The target is a nuclear transport factor 2 family protein from Chitinophagaceae.

Target sequence: MMNIETASAFVGQRIDAFNAHNLEQILDHYADDIEFYSPFIPLLKFNEEGVIRGKPGLRAYFEAGLAAYPELRFTLQQYYTGINTVVISYTSVNGRSAAETFQLNGQGKAVRVYCNYFPAIPVT

Starting nanobody, numbered sequentially along the chain: QVQLQESGGGLVQPGGSLRLSCAASGSVDKILAMGWYRQPPGKQREWVATITSGGRIGYADSVKGRFAISRDNAKNTVYLQMNDLKPEDTAVYYCNADMWWDASWGQGTQVTVSS

The two are predicted to dock like this:
Amino acid sequence: MMNIETASAFVGQRIDAFNAHNLEQILDHYADDIEFYSPFIPLLKFNEEGVIRGKPGLRAYFEAGLAAYPELRFTLQQYYTGINTVVISYTSVNGRSAAETFQLNGQGKAVRVYCNYFPAIPVT
Amino acid sequence: QVQLQESGGGLVQPGGSLRLSCAASGSVDKILAMGWYRQPPGKQREWVATITSGGRIGYADSVKGRFAISRDNAKNTVYLQMNDLKPEDTAVYYCNADMWWDASWGQGTQVTVSS
Repeated sequence: MMNIETASAFVGQRIDAFNAHNLEQILDHYADDIEFYSPFIPLLKFNEEGVIRGKPGLRAYFEAGLAAYPELRFTLQQYYTGINTVVISYTSVNGRSAAETFQLNGQGKAVRVYCNYFPAIPVT
Repeated sequence: QVQLQESGGGLVQPGGSLRLSCAASGSVDKILAMGWYRQPPGKQREWVATITSGGRIGYADSVKGRFAISRDNAKNTVYLQMNDLKPEDTAVYYCNADMWWDASWGQGTQVTVSS
């Protein structure tokens, strides 16, 4: 079971990594066997399944996003802890709300992530 | 980076029709979906309809069969045809554009259905 101190550090460090636009620091939050789900994966035509498996694919995904959004900045709203999980709620520069569920392994690395957004995205 | 301009709101009798427009400008090639939300008086903003860049369409249950969303790609404009309007459709209607790591909102257009 992940302790509250580890969850708090994960949340803060991940937000900081994105806001620093630091690809390596971002990727350090994910396990090698990561499964990353997002409705933007099929919308951006990365694949139809909506999941990226493994760090090489995730690196390419985040690298493309950082390049496309050089003014990227996320603001933490709240986080929620569960059984080996954390949910991070945050907003973008123009107020887009997102909630991402992270399933963490014993080393505190994300092995599975589900990204959810407001406004709703009716892709499937 | 994406600017949205809504138009077409107004006052209409129950059973009437209105057509809302939302023109997008700026970095329009980043847009992955466009849609409409509404905020009824004293309530939170609620989803109405969305059309993706690939042409998939979704509607809230409360408007299915009465509202139709469409897109003119040449004008980067999305339309909401609203038919059989009811007093409960009264709201400020907002256009939105969904991008990968951000979104844009219009300033809203008032729709009032008088009973």

All structures here are models, and every effect on binding is a prediction that has not been tested by experiment.

What happens when the binder's CDR3 takes three swaps: asparagine 96 to isoleucine, aspartate 102 to leucine and alanine 103 to glycine? Asn96 has no steady target contact, Asp102 hydrogen bonds with the target's Ser92, Asn94 and Arg96, and Ala103 rests against that arginine. The candidate comes out behind the starting design in the prediction and cannot be placed reliably. Leucine cannot make aspartate's side-chain hydrogen bonds, which may matter, though the swaps are not tested separately.

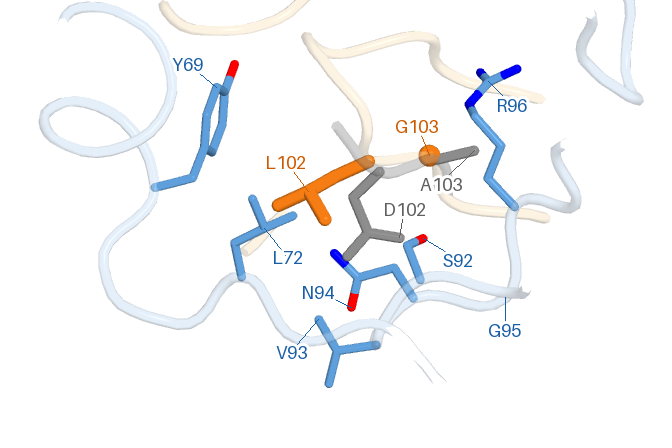
Aspartate 102 to leucine and alanine 103 to glycine near the target's Ser92, Asn94 and Arg96, with old side chains gray, new ones orange and target residues blue. The close-ups each come from a single predicted structure, whose polar contacts are dashed; only those that persist from model to model count as bonds in the text.

How does glycine 54 to leucine fare in CDR2? The glycine makes no lasting contact with the target. Predicted affinity is higher, and this candidate becomes the reference, the design that later swaps build on. Leu54 packs against the target's Leu43, while the binder's Trp47 picks up Ala120 and its Thr52 picks up Pro122. The likely benefit is that a hydrophobic side chain now shields a hydrophobic neighbor from water.

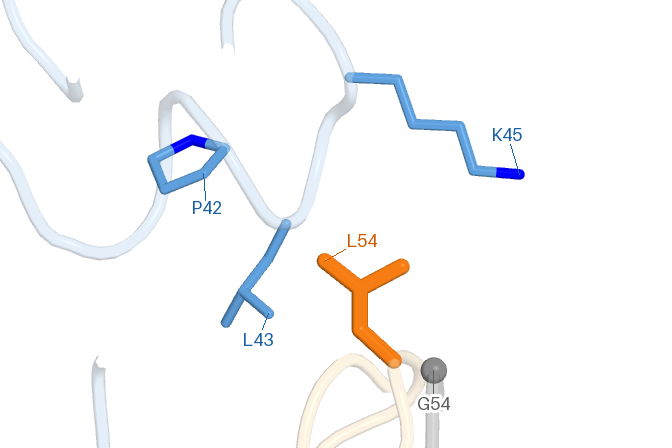
Glycine 54 to leucine beside the target's Pro42, Leu43 and Lys45.

What about threonine 52 to isoleucine, arginine 56 to aspartate and aspartate 98 to serine? In the reference, Thr52 touches the target's Leu43 and Pro122, Arg56 lies along Val123 and Thr124 with a hydrogen bond to the Val123 backbone, and Asp98 touches Pro119. The modelled interaction gets much weaker, and no dependable pose emerges. The swaps remove a hydroxyl, reverse one charge and erase another, and any of these could be responsible.

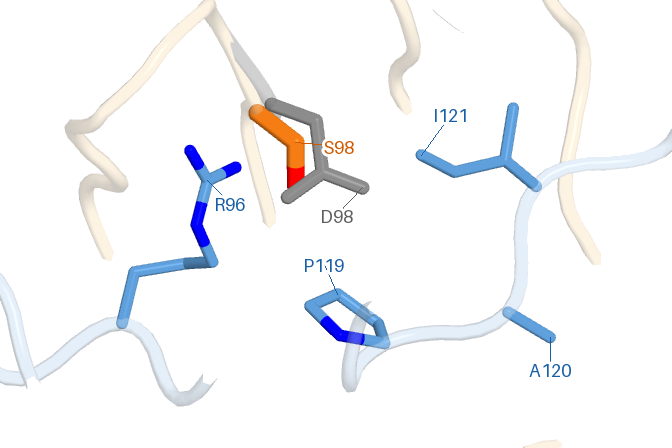
Aspartate 98 to serine, overlaid on the reference pose, with the target's Arg96, Pro119, Ala120 and Ile121.

Next, what comes of threonine 52 to valine, serine 53 to lysine and aspartate 102 to glycine? Thr52 sits against the target's Leu43 and Pro122, Ser53 only grazes Leu43, and Asp102 bonds to Ser92, Asn94 and Arg96. This candidate falls far behind in the prediction, with its position on the target uncertain. Valine has threonine's shape without its hydroxyl, and glycine has no side chain, so lost polar interactions are plausible, but the added lysine could also contribute.

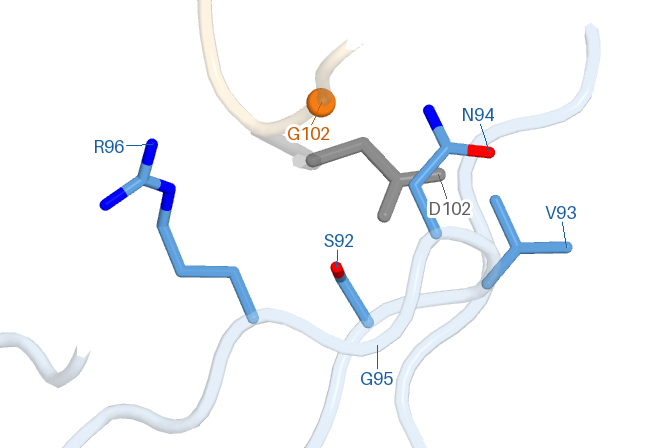
Aspartate 102 to glycine next to the target's Ser92, Asn94 and Arg96.

What does leucine 32 to tryptophan do in CDR1? The leucine nestles against the target's Phe40, Leu43 and Leu44. Predicted affinity is far lower, and the binder finds no convincing placement. Tryptophan is hydrophobic too, so the trouble is probably shape: its large, rigid rings may not fit where leucine does.

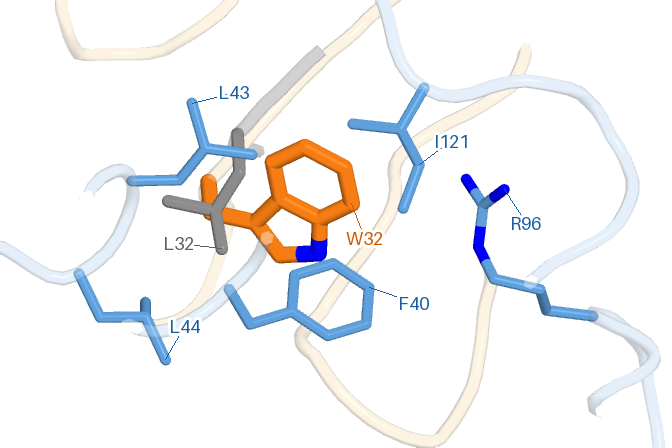
Leucine 32 to tryptophan among the target's Phe40, Leu43 and Leu44.

How do threonine 50 to isoleucine, aspartate 102 to proline and alanine 103 to glycine work together? Thr50 contacts the target's Pro122, Asp102 has its hydrogen bonds around Asn94, and Ala103 touches Arg96. The modelled interaction is much weaker, with no trustworthy pose. Proline restricts the backbone while glycine loosens it, so CDR3 may change shape. Every candidate lacking Asp102 so far has lost ground, but always with other swaps alongside.

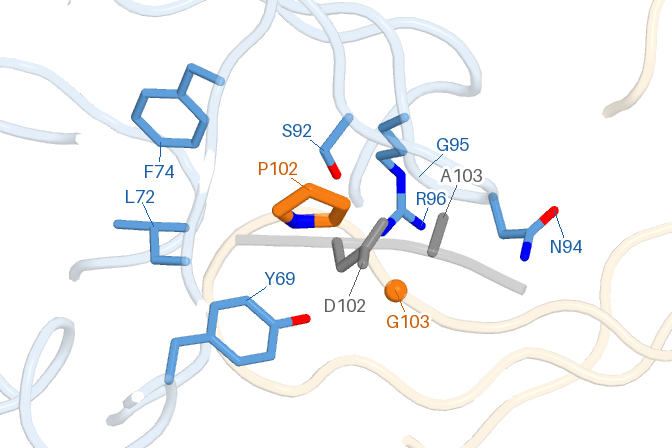
Aspartate 102 to proline and alanine 103 to glycine near the target's Tyr69, Ser92, Asn94 and Arg96.

Where do alanine 33 to methionine, arginine 56 to alanine and isoleucine 57 to serine lead? Ala33 has no regular contact, Arg56 engages the target's Val123 and Thr124, and Ile57 just brushes Pro122. The candidate comes out ahead in the prediction and is the new reference, keeping Leu54 as well.

Met33 reaches the target's Phe40 and Ile121. Ala56 gives up the arginine's hydrogen bond but lies against Pro122, Val123 and Thr124, and Ser57 stays peripheral. Elsewhere, the binder's Met99 and Asp102 gain contact with the target's Tyr69, while its Lys30 loses a hydrogen bond to Ala68. Methionine filling a hydrophobic gap is an appealing explanation, although the gain belongs to the three swaps together.

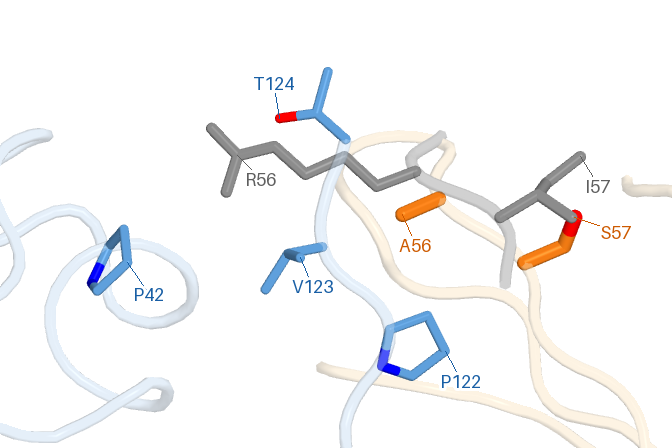
Arginine 56 to alanine and isoleucine 57 to serine alongside the target's Pro122, Val123 and Thr124.

What is the effect of aspartate 98 to leucine? In the current reference, this aspartate forms a salt bridge with the target's Arg96. Predicted affinity drops sharply. Leu98 hardly reaches the arginine, and the binder shifts: its Trp100 gains contacts, but Met33, Thr50 and Thr52 lose their hold on the target's Phe40, Pro122 and Leu43, respectively. The charge pair probably helps keep the whole binder in position.

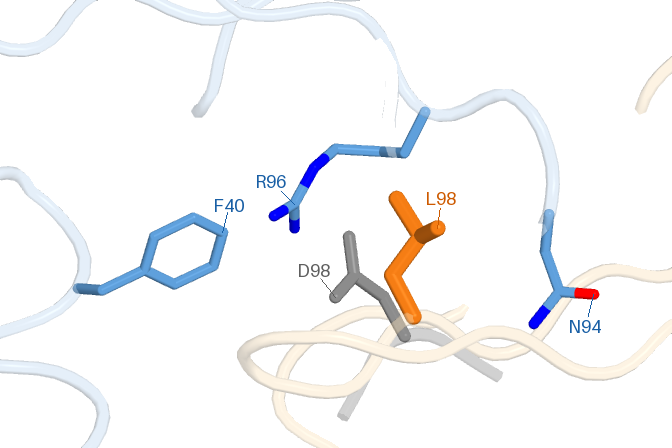
Aspartate 98 to leucine with the target's Phe40, Asn94 and Arg96.

What if leucine 32 to valine, leucine 54 to histidine and serine 57 to lysine are combined? Leu32 contacts the target's Phe40, Leu43 and Leu44, Leu54 covers Pro42 and Leu43, and Ser57 skims Pro122. The candidate ends up far behind in the prediction. Val32 no longer reaches Leu44, His54 loses Pro42, and Lys57 remains at the edge. A shorter side chain and a more polar one likely cover this hydrophobic patch less well, though their shares cannot be separated.

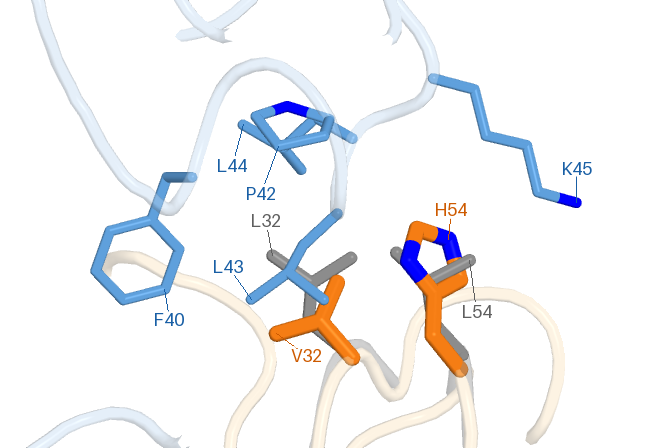
Leucine 32 to valine and leucine 54 to histidine against the target's Phe40, Pro42, Leu43 and Leu44.

How does the binder take aspartate 98 to glutamate? The aspartate's partner is the target's Arg96. Predicted affinity is about the same, so the reference keeps aspartate. Glu98 preserves the salt bridge and also packs against the arginine. Set beside the leucine result, this suggests that negative charge matters more here than exact length.

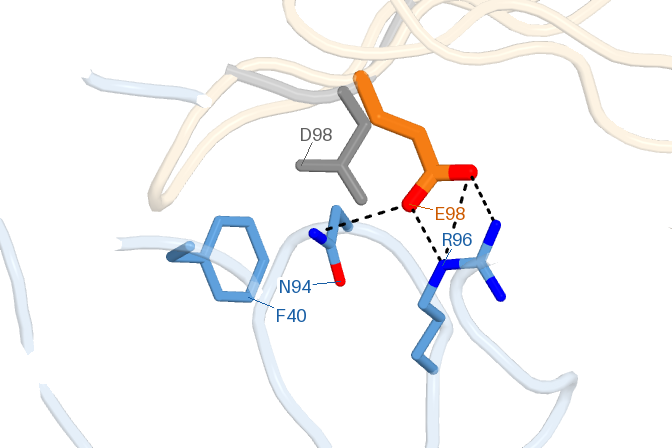
Aspartate 98 to glutamate with the target's Phe40, Asn94 and Arg96.

What does serine 57 to lysine do on its own? The serine makes only glancing contact with the target's Pro122. The modelled interaction is essentially unchanged, and the swap is not carried forward. Lysine also just grazes Pro122, probably leaving its charge in water. That points to the swaps at binder positions 32 and 54 as the source of the earlier combination's loss.

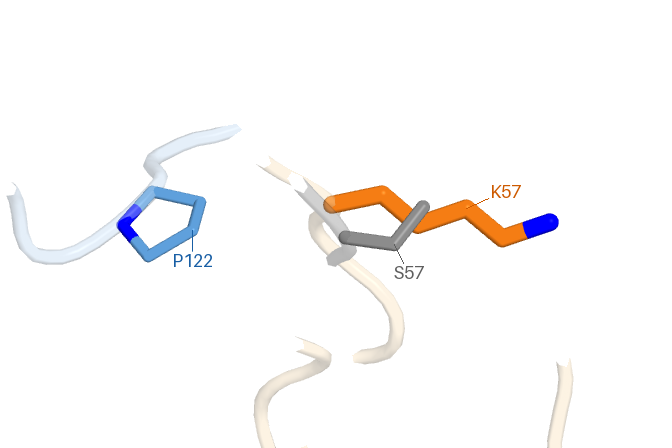
Serine 57 to lysine near the target's Pro122.

What follows from lysine 30 to serine, leucine 32 to valine and methionine 33 to phenylalanine, all in CDR1? Lys30 lightly touches the target's Ala68, Leu32 meets Phe40, Leu43 and Leu44, and Met33 meets Phe40 and Ile121. Predicted affinity is much lower. Val32 and Phe33 keep the same partners, while Ser30 has no steady contact and the binder's Leu54 slips off the target's Pro42. These small differences do not readily explain so large a loss, though valine at 32 has now appeared in two candidates that fall well short.

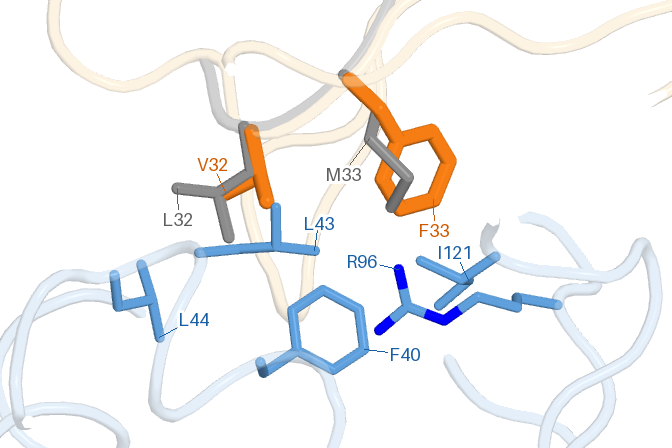
Leucine 32 to valine and methionine 33 to phenylalanine with the target's Phe40, Leu43, Leu44 and Ile121.

How does leucine 32 to methionine compare? The leucine again starts against the target's Phe40, Leu43 and Leu44. The modelled interaction weakens greatly. Methionine touches the same residues, although the binder's Leu54 loses Pro42 and a backbone hydrogen bond to the target's Tyr69 passes from Met99 to Trp100. Contacts alone do not account for the drop. Together with the tryptophan and valine candidates, it suggests that leucine's particular branched shape suits this spot.

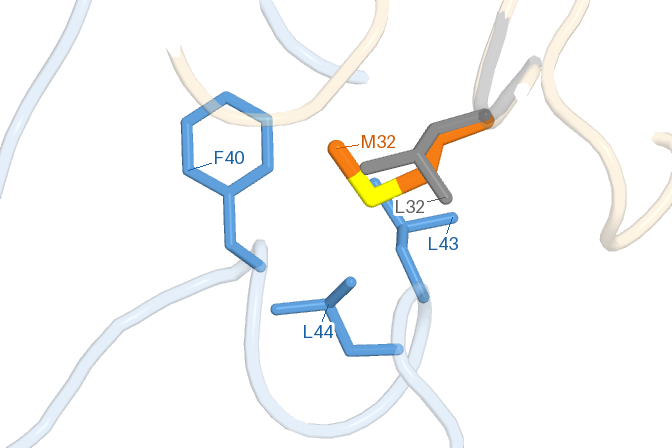
Leucine 32 to methionine beside the target's Phe40, Leu43 and Leu44.

What happens with aspartate 98 to tyrosine? The starting point is once more the salt bridge to the target's Arg96. The candidate comes out far behind in the prediction, without a reliable pose. Tyrosine is uncharged and much bulkier, so it likely forfeits the charge pair and may also crowd its neighbors.

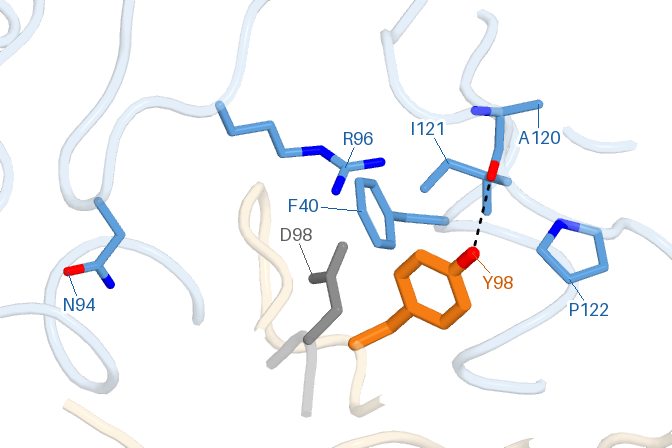
Aspartate 98 to tyrosine near the target's Phe40, Arg96 and Ile121.

Does serine 57 to threonine make a difference? Ser57 sits at the fringe of the target's Pro122. The two designs finish about level in the prediction, and serine stays. Threonine's contact is just as faint, which supports the view that this position has little say in the interface.

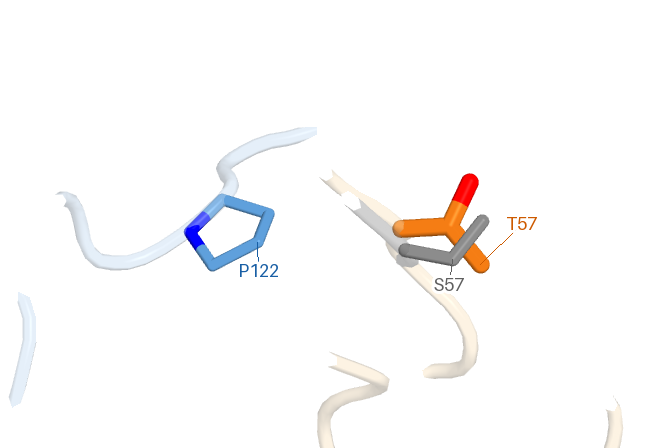
Serine 57 to threonine near the target's Pro122.

What does leucine 54 to glycine, a return to the starting residue, do in this reference? Leu54 lies over the target's Pro42 and Leu43. Predicted affinity is far lower. Glycine makes no steady contact, and the binder's Trp101 also loses the target's Phe74. Adding this leucine helps in the model and removing it hurts, so its hydrophobic packing very likely contributes directly.

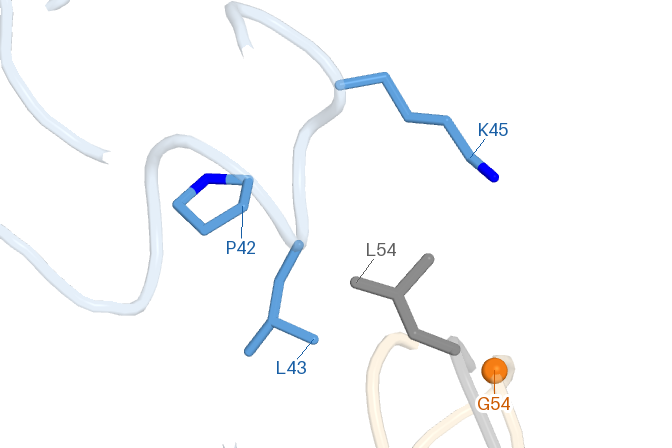
Leucine 54 to glycine beside the target's Pro42, Leu43 and Lys45.

And how does tryptophan 101 to phenylalanine fare in CDR3? The tryptophan packs against the target's Phe18, Gly65, Tyr69, Leu72 and Phe74. The modelled interaction gets stronger, and the swap is kept. Phe101 holds on to Tyr69, Leu72 and Phe74, leaves Phe18 and Gly65, and gains Ser92, while the binder's Leu32 loses Leu43. The smaller ring may settle more comfortably into this largely hydrophobic site, though the contacts do not establish why it is preferred.

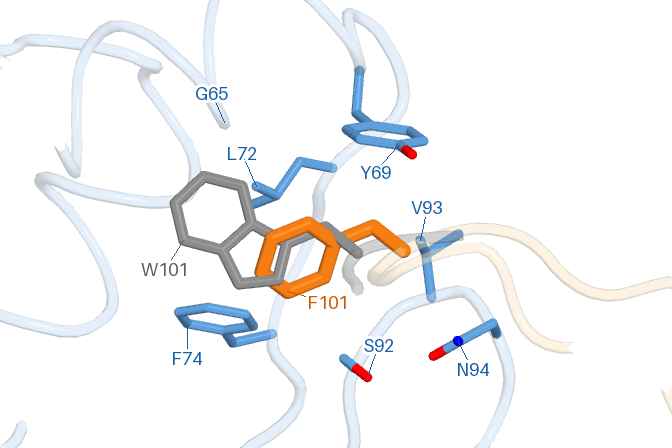
Tryptophan 101 to phenylalanine among the target's Gly65, Tyr69, Leu72, Phe74 and Ser92.

This candidate is the best overall, far ahead of the start in the prediction and with a confidently modelled interface. It carries Met33, Leu54, Ala56, Ser57 and Phe101.

Final sequence: QVQLQESGGGLVQPGGSLRLSCAASGSVDKILMMGWYRQPPGKQREWVATITSLGASGYADSVKGRFAISRDNAKNTVYLQMNDLKPEDTAVYYCNADMWFDASWGQGTQVTVSS

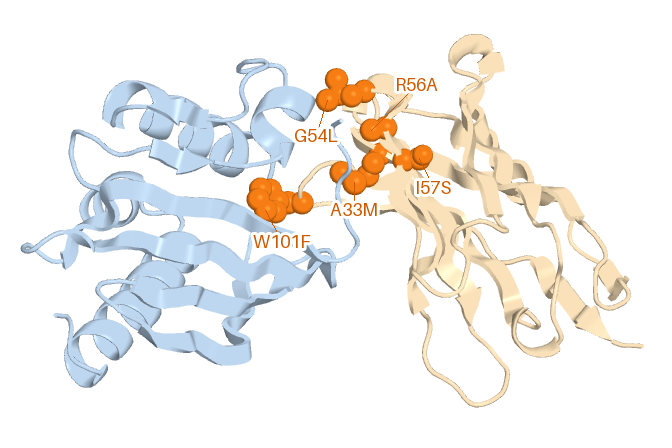
The final complex, with the target pale blue, the binder pale orange and side chains that differ from the start as orange spheres.

For this target, the predictions favor well-fitted hydrophobic side chains around one charge pair. The target's patch of Phe40, Pro42, Leu43 and Leu44 is best served by leucines at binder positions 32 and 54. Met33 spans the target's Phe40 and Ile121, though it was introduced only as part of a group. In CDR3, phenylalanine at 101 is preferred over tryptophan against the target's Tyr69, Leu72 and Phe74. The neighboring Trp100, never varied, packs against the target's Phe40, Leu44, Tyr61 and Tyr69. Binder position 98 needs an acid, aspartate or glutamate, to pair with the target's Arg96.

The target's tail, from Phe118 to Thr124, rests against the binder's Trp47, Thr50, Thr52 and Ala56, with Thr52 hydrogen bonding to the Pro122 backbone. Position 57 is forgiving, accepting serine, threonine or lysine.

The predictions argue against uncharged residues at binder position 98, tryptophan or methionine at 32, and glycine at 54. Valine at 32 and replacements for Thr50, Thr52 or Asp102 also call for caution, although they lost ground only in combination with other swaps.